Student: Which surface of the target does this minibinder cover? The target is YukD, a protein of the WXG100 secretion system (Wss) from Butyrivibrio.

Target sequence: MILVDLQVVSLDRHYQFSLDESKTVFELITEIKDILCQKEQCEMMGDDDDLMLCSVSQNRILEKGKTLSQQGVRSAERLLLF

Starting binder: EKNYFRNRLKGNRLKIKRKIEDEEGEEEEEVLLEIDVDDESSVLSETGKLIYRLLKQFIEEKQ

This is the structural model for those sequences.
Amino acid sequence: MILVDLQVVSLDRHYQFSLDESKTVFELITEIKDILCQKEQCEMMGDDDDLMLCSVSQNRILEKGKTLSQQGVRSAERLLLF
Amino acid sequence: EKNYFRNRLKGNRLKIKRKIEDEEGEEEEEVLLEIDVDDESSVLSETGKLIYRLLKQFIEEKQ
């Protein structure tokens, strides 16, 4: 589990998430969607391919088939979801 | 009141939309962000500039 600051562009908000760095980005996007939609009582429509998880410090969009650990994402990272 | 959000990257263009359904069932759509990777002038905010840079790099890496 790593602690990250997630900026969600569609909601214009920052969230602090504890993420399992051994899960793929694809799995994490699904979990983040579910948590945020329940928390904000909203719906995020579209396929997982429509959402992109990015590392701000690495300045790149993370590959969905790889884990956060495989892509060098560490605790206290700033992530962007758009 | 229900809100939902949709991101769609089609070609080199990204749209982020908000759809608001009132209690009467009427729907209104709002475009929160629209970025055209081929048109740098389409970027108006700090967040938009960050997304533009990320998308441009991502598309170039896929070529």
């Amino acid at each position: 589990m790593i602690l990250v600051d997630l900026q969600v562009v569609s909601l214009d908000r920052h969230y602090q998430f504890s993420l399992d760095e051994s899960k793929t980005v694809f799995e994490l996007i699904t979990e983040i969607k579910d948590i945020l939609c329940q928390k904000e009582q909203c719906e995020m429509m579209g396929d997982d391919d429509d959402l992109m998880l990015c590392s701000v410090s690495q300045n790149r969009i993370l590959e969905k088939g790889k884990t956060l650990s495989q892509q060098g994402v560490r605790s206290a990272e700033r992530l962007l979801l758009f | 009141e229900k809100n939902y959000f949709r991101n769609r990257l089609k070609g080199n263009r990204l749209k982020i939309k908000r759809k608001i359904e009132d209690e009467e069932g009427e729907e209104e759509e709002e475009v929160l962000l629209e970025i055209d990777v081929d048109d740098e002038s389409s970027v108006l905010s700090e967040t938009g500039k960050l997304i533009y840079r990320l998308l441009k790099q991502f598309i170039e890496e896929k070529q």

Tutor: It covers a largely hydrophobic patch that includes the target's Val9, Leu11, Met52, Ile61 and Phe82. The binder's first strand pairs with the target loop carrying Glu43 and Met45, while its helix lies across the patch. Every structure and binding verdict here is a prediction from a modelled interface, and none is measured.

Student: With the starting design as the template, what does Asn7→Ile + Thr47→Met do?

Tutor: It is predicted to be very harmful. Asn7, on the binder's first strand, rests against the target's Phe82 and hydrogen bonds to its backbone, while Thr47, on the helix, grazes the target's Gln7 and Val9. The candidate has no reliable bound arrangement. Isoleucine cannot make that side-chain bond and methionine needs more room, so either could be responsible.

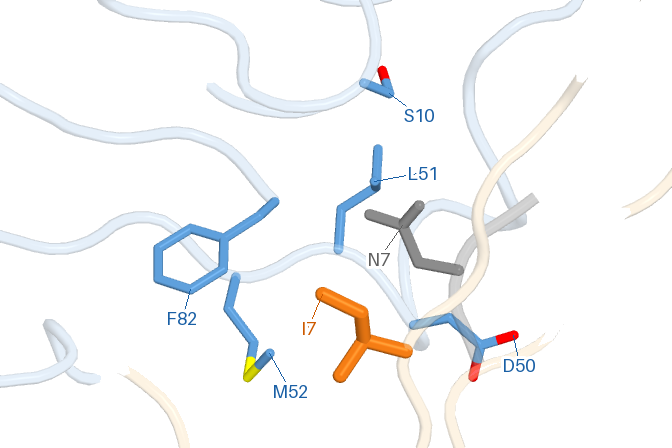
Asn7→Ile near the target's Leu51 and Phe82, with the old side chain gray, the new one orange and target residues blue. Each close-up shows one of several predicted models, with close polar atoms joined by dashes; the discussion ignores those that don't recur across predictions.

Student: What about Asn3→Thr + Lys19→Ile?

Tutor: This pair is expected to help and becomes the template. Thr3 keeps the backbone hydrogen bond to the target's Glu43 and adds contact with Cys42. On the second strand, Ile19 brushes the target's Met45, where lysine had no lasting contact. Binder Asn7 loses its bond to Phe82 but meets Leu51, and binder Thr47 now hydrogen bonds to Gln7. Both new residues suit strands, and the credit cannot be divided.

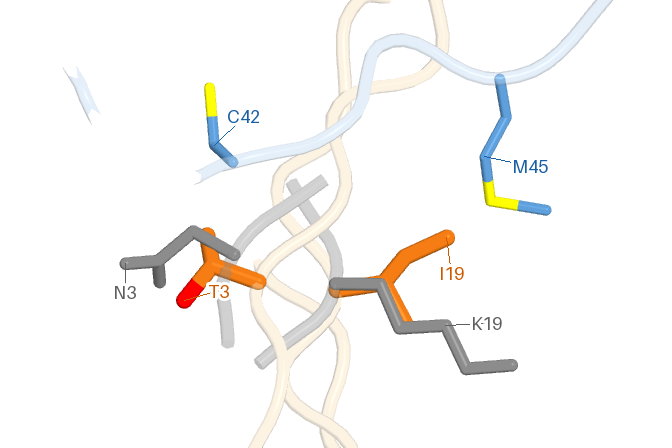
Asn3→Thr + Lys19→Ile with the target's Cys42 and Met45.

Student: How does Tyr4→Glu + Leu55→Ala fare?

Tutor: It is expected to hurt badly. In the template, Tyr4 lies against the target's Glu43 and Met45, and helix residue Leu55 against Phe82. The candidate cannot be placed on the target with confidence. Plausibly glutamate is repelled by Glu43, alanine leaves a gap over Phe82, or both.

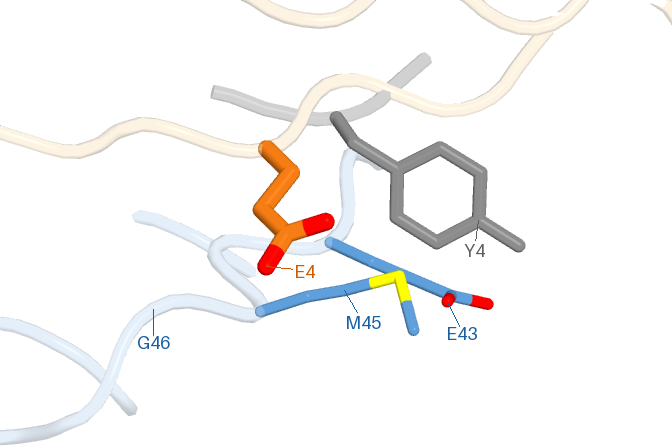
Tyr4→Glu beside the target's Glu43 and Met45.

Student: And Phe5→Tyr alone?

Tutor: That is predicted to be helpful, so the template takes it. Both rings touch the target's Ser10, Leu11 and Cys42, and the backbone bonds to Glu43 and Met45 persist. A hydrogen bond from binder Gln57 to the target's Asn59 backbone disappears. The added hydroxyl may suit this partly polar site, but the contacts do not explain the gain.

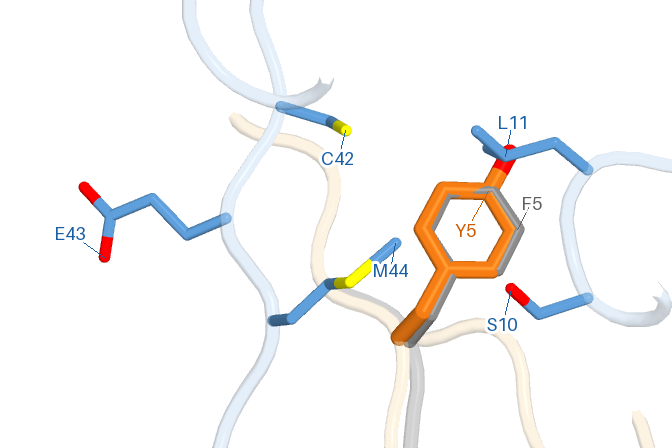
Phe5→Tyr among the target's Ser10, Leu11 and Cys42.

Student: What happens with Tyr5→Val at the same position?

Tutor: The change is predicted to be very harmful. Valine keeps the backbone bonds and the target's Ser10 but no longer reaches Leu11 or Cys42. Binder Thr3 also loses Cys42 and Thr47 loses its bond to Gln7, though Leu32 gains contact with Ser10. Strand pairing seems insufficient without a large side chain filling this site.

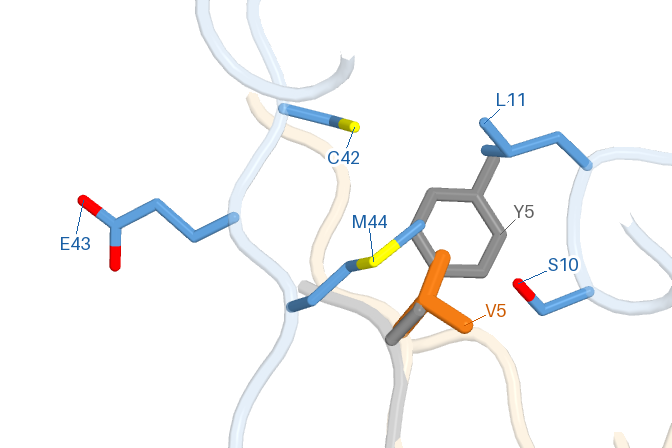
Tyr5→Val with the target's Ser10, Leu11 and Cys42.

Student: How about Leu9→Phe?

Tutor: It is expected to help and is carried forward. Leucine on the first strand only skims the target's Met52, whereas phenylalanine sits firmly against it. Along the binder's helix, Leu55 replaces Phe58 as a partner of Met52, Arg53 lies closer against the target's Asn59, and Gln57 regains its bond there. Aromatic rings pair well with methionine, which probably contributes.

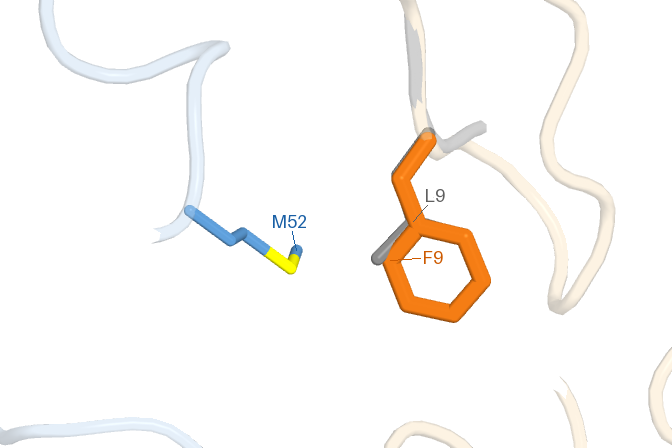
Leu9→Phe next to the target's Met52.

Student: What is the outlook for Phe9→Val + Leu32→Ile?

Tutor: The pair is expected to hurt severely. Val9 falls short of the target's Met52, and binder Leu55 gives that contact back to Phe58. On the third strand, Ile32 only grazes the target's Ser10, which leucine covered. Both stay hydrophobic, so lost reach or fit is the likely cause, in unknown shares.

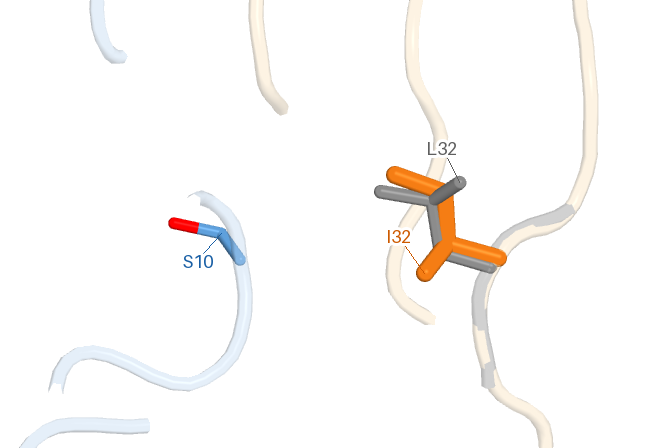
Leu32→Ile near the target's Ser10.

Student: And Tyr5→Leu + Asn7→Leu?

Tutor: Together they are predicted to be very harmful. The template's Tyr5 spans the target's Ser10, Leu11 and Cys42, and its Asn7 touches Leu51, but no trustworthy complex emerges with the two leucines. Losing the ring fits the valine result, although losing the polar amide could matter too.

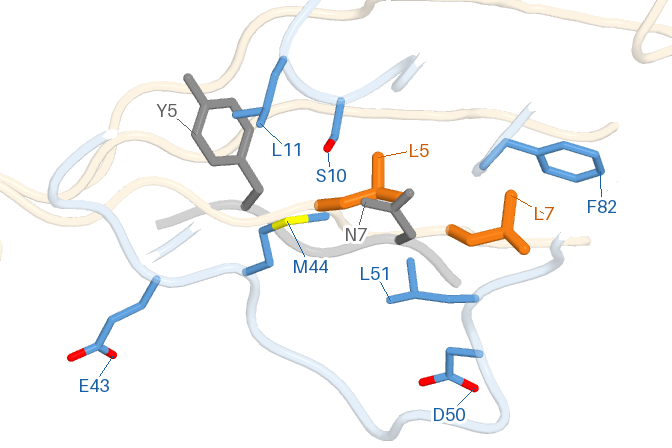
Tyr5→Leu + Asn7→Leu with the target's Ser10, Leu11, Leu51 and Phe82.

Student: What does Leu32→Ala + Thr47→Ile give?

Tutor: This candidate is predicted to be very harmful. Ala32 lets go of the target's Ser10. Ile47 gains contact with the target's Leu80 but, lacking a hydroxyl, forfeits the hydrogen bond to Gln7. The new hydrophobic contact apparently fails to make up for one or both losses.

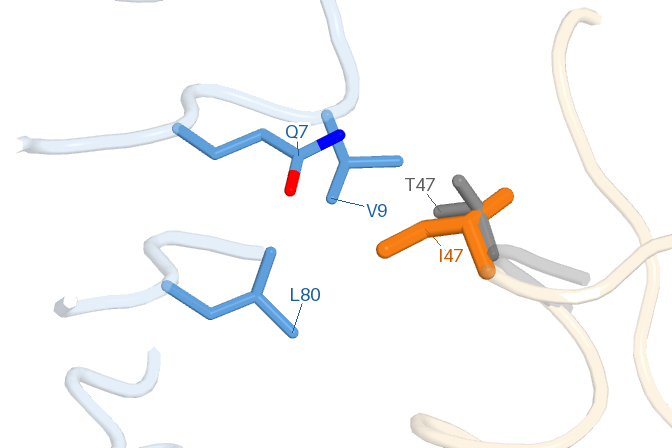
Thr47→Ile among the target's Gln7, Val9 and Leu80.

Student: How does Tyr4→Phe + Arg53→Ala compare with the template?

Tutor: It is predicted to be harmless but no better, so the template stays. Phe4 touches the target's Glu43 and Met45 as tyrosine does. On the helix, Ala53 gives up both arginine's hydrogen bond and its contact with the target's Asn59. That bond seems dispensable, perhaps because water can replace it.

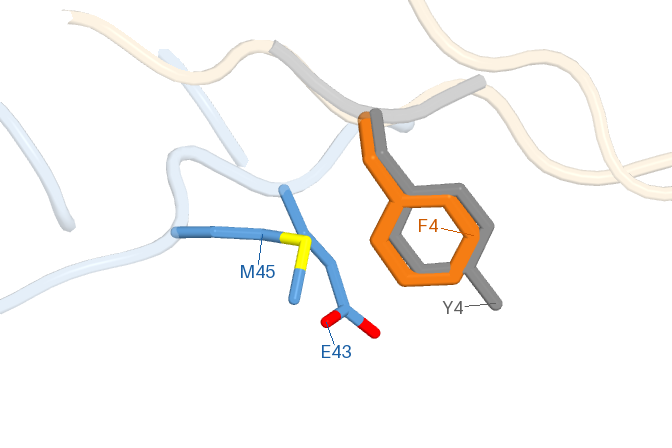
Tyr4→Phe against the target's Glu43 and Met45.

Student: What about Tyr4→Asp?

Tutor: That is expected to hurt. Aspartate still touches the target's Glu43 and Met45, but it puts a negative charge close to that of Glu43. Repulsion is a reasonable explanation, along with losing the ring's broad face against methionine.

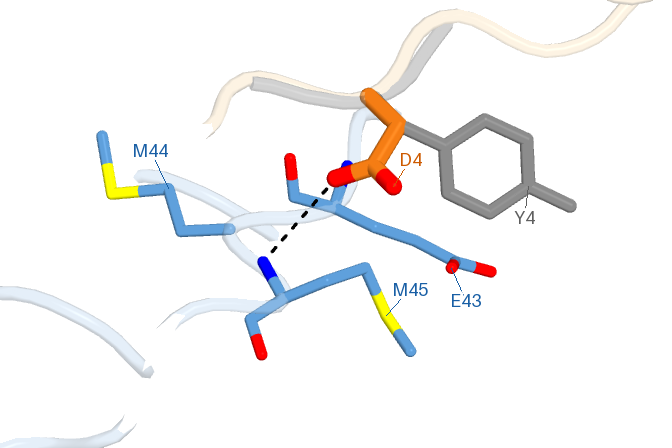
Tyr4→Asp beside the target's Glu43 and Met45.

Student: And Glu27→Leu + Glu34→Tyr?

Tutor: The pair is predicted to be helpful and joins the template. Both positions lie on the binder's third strand, and neither holds a contact with the target before or after, so the interface offers no explanation. Removing negative charge from an acidic stretch might steady the fold, but that is conjecture.

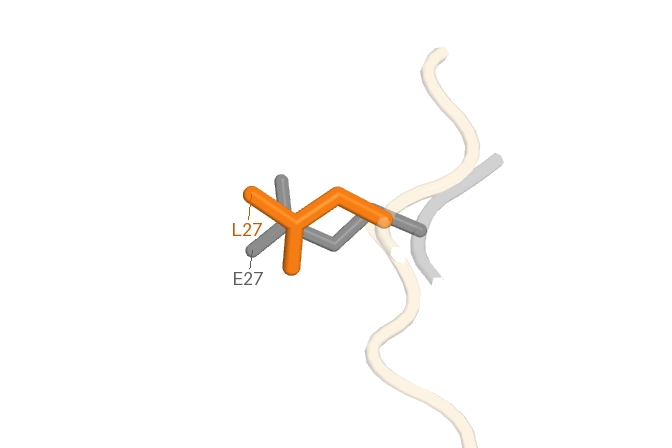
Glu27→Leu, with no target residue close enough to be drawn.

Student: What comes of Phe9→Tyr + Leu50→Ala?

Tutor: It is predicted to be harmful. Tyr9 keeps the ring contact with the target's Met52, while Ala50 on the helix loses leucine's contact with Leu80. That missing hydrophobic contact is the more visible suspect, though the added hydroxyl cannot be cleared.

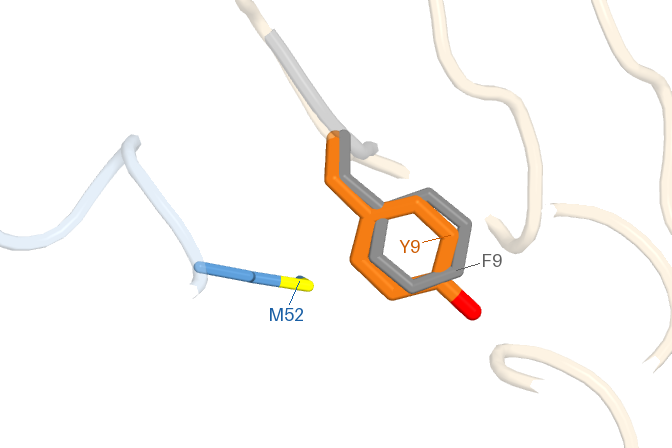
Phe9→Tyr next to the target's Met52.

Student: How about Glu1→Asp + Tyr4→Phe?

Tutor: This is expected to neither help nor hurt, and the template is unchanged. The binder's first residue stays clear of the target with either acid, and Phe4 preserves the contacts with the target's Glu43 and Met45.

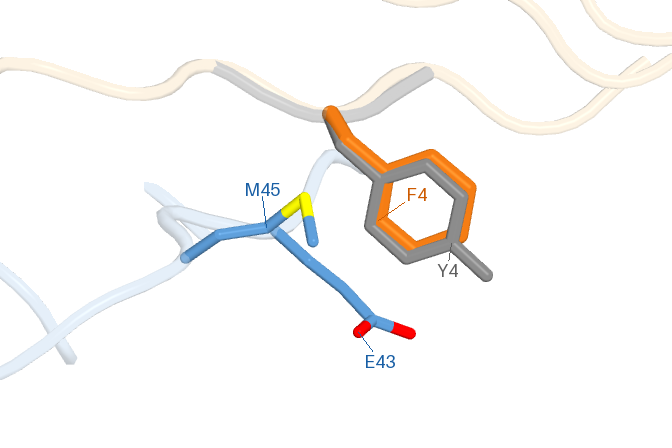
Tyr4→Phe with the target's Glu43 and Met45.

Student: And Tyr4→Phe + Ile59→Val?

Tutor: It is predicted to be harmless, with no gain to carry forward. Neither side chain at helix position 59 engages the target, and Phe4 again meets the target's Glu43 and Met45. Across these pairings, the hydroxyl of binder Tyr4 appears optional.

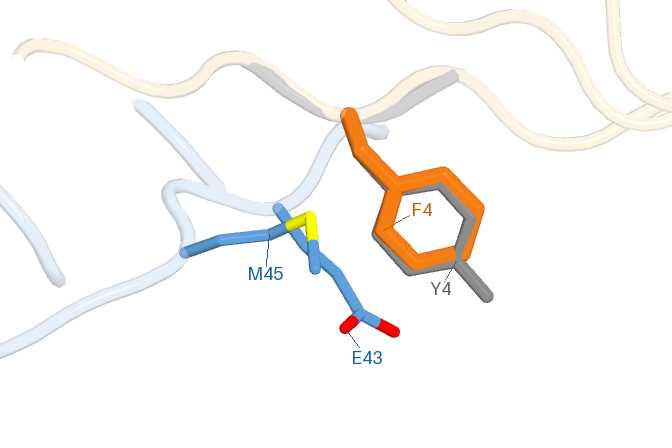
Tyr4→Phe alongside the target's Glu43 and Met45.

Student: What does Asn7→Leu + Ile16→Ala do?

Tutor: It is expected to hurt greatly. Leu7 keeps the target's Phe82 but loses Leu51, while Ala16 on the second strand no longer reaches the target's Val9 or Ser10. Binder Phe58 regains Met52, evidently without compensating. Every candidate replacing Asn7 fares badly, but each carries another change, so its own role remains uncertain.

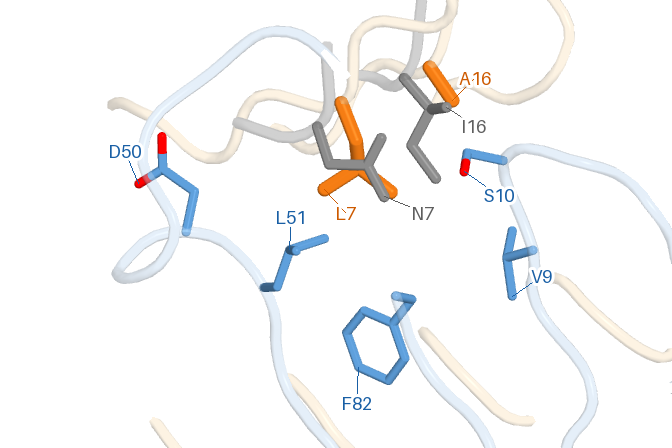
Asn7→Leu + Ile16→Ala with the target's Val9, Ser10, Leu51 and Phe82.

Student: Which design comes out best overall?

Tutor: The template carrying Asn3→Thr + Phe5→Tyr + Leu9→Phe + Lys19→Ile + Glu27→Leu + Glu34→Tyr. It is predicted to bind far better than the start, with a confidently modelled interface.

Final binder: EKTYYRNRFKGNRLKIKRIIEDEEGELEEEVLLYIDVDDESSVLSETGKLIYRLLKQFIEEKQ

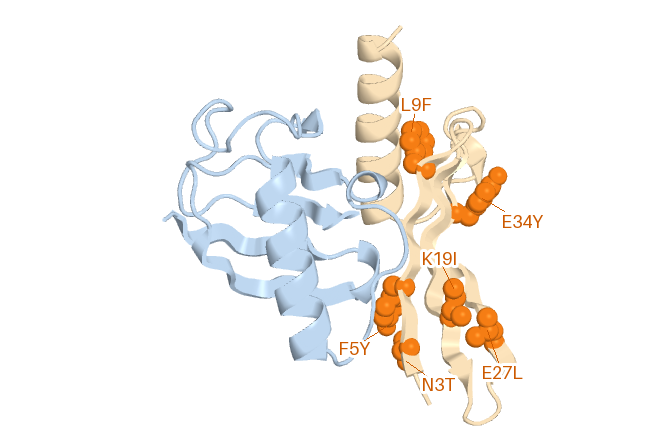
The whole final complex, with the target pale blue, the binder pale orange and side chains that differ from the start as orange spheres.

Student: So what does this target want from a binder?

Tutor: The predictions favor a first strand that pairs with the backbone of the target's Glu43 and Met45 and presents aromatic rings. That means tyrosine or phenylalanine at binder position 4, preferably tyrosine at 5 against the target's Ser10, Leu11 and Cys42, and phenylalanine at 9 against Met52.

The favored design also covers the hydrophobic patch. Binder Leu14, Ile16, Ile51 and Leu55 lie over the target's Val9 or Phe82, Leu50 meets Leu80, and Leu54 and Phe58 meet Ile61, though none is tested alone. Binder Arg53 seems expendable.

The predictions argue against an acid at binder position 4 and a small side chain at 5. With less certainty, since the changes come in pairs, they also discourage shrinking the binder's hydrophobic contact residues, altering Leu32, or making Asn7 or Thr47 hydrophobic.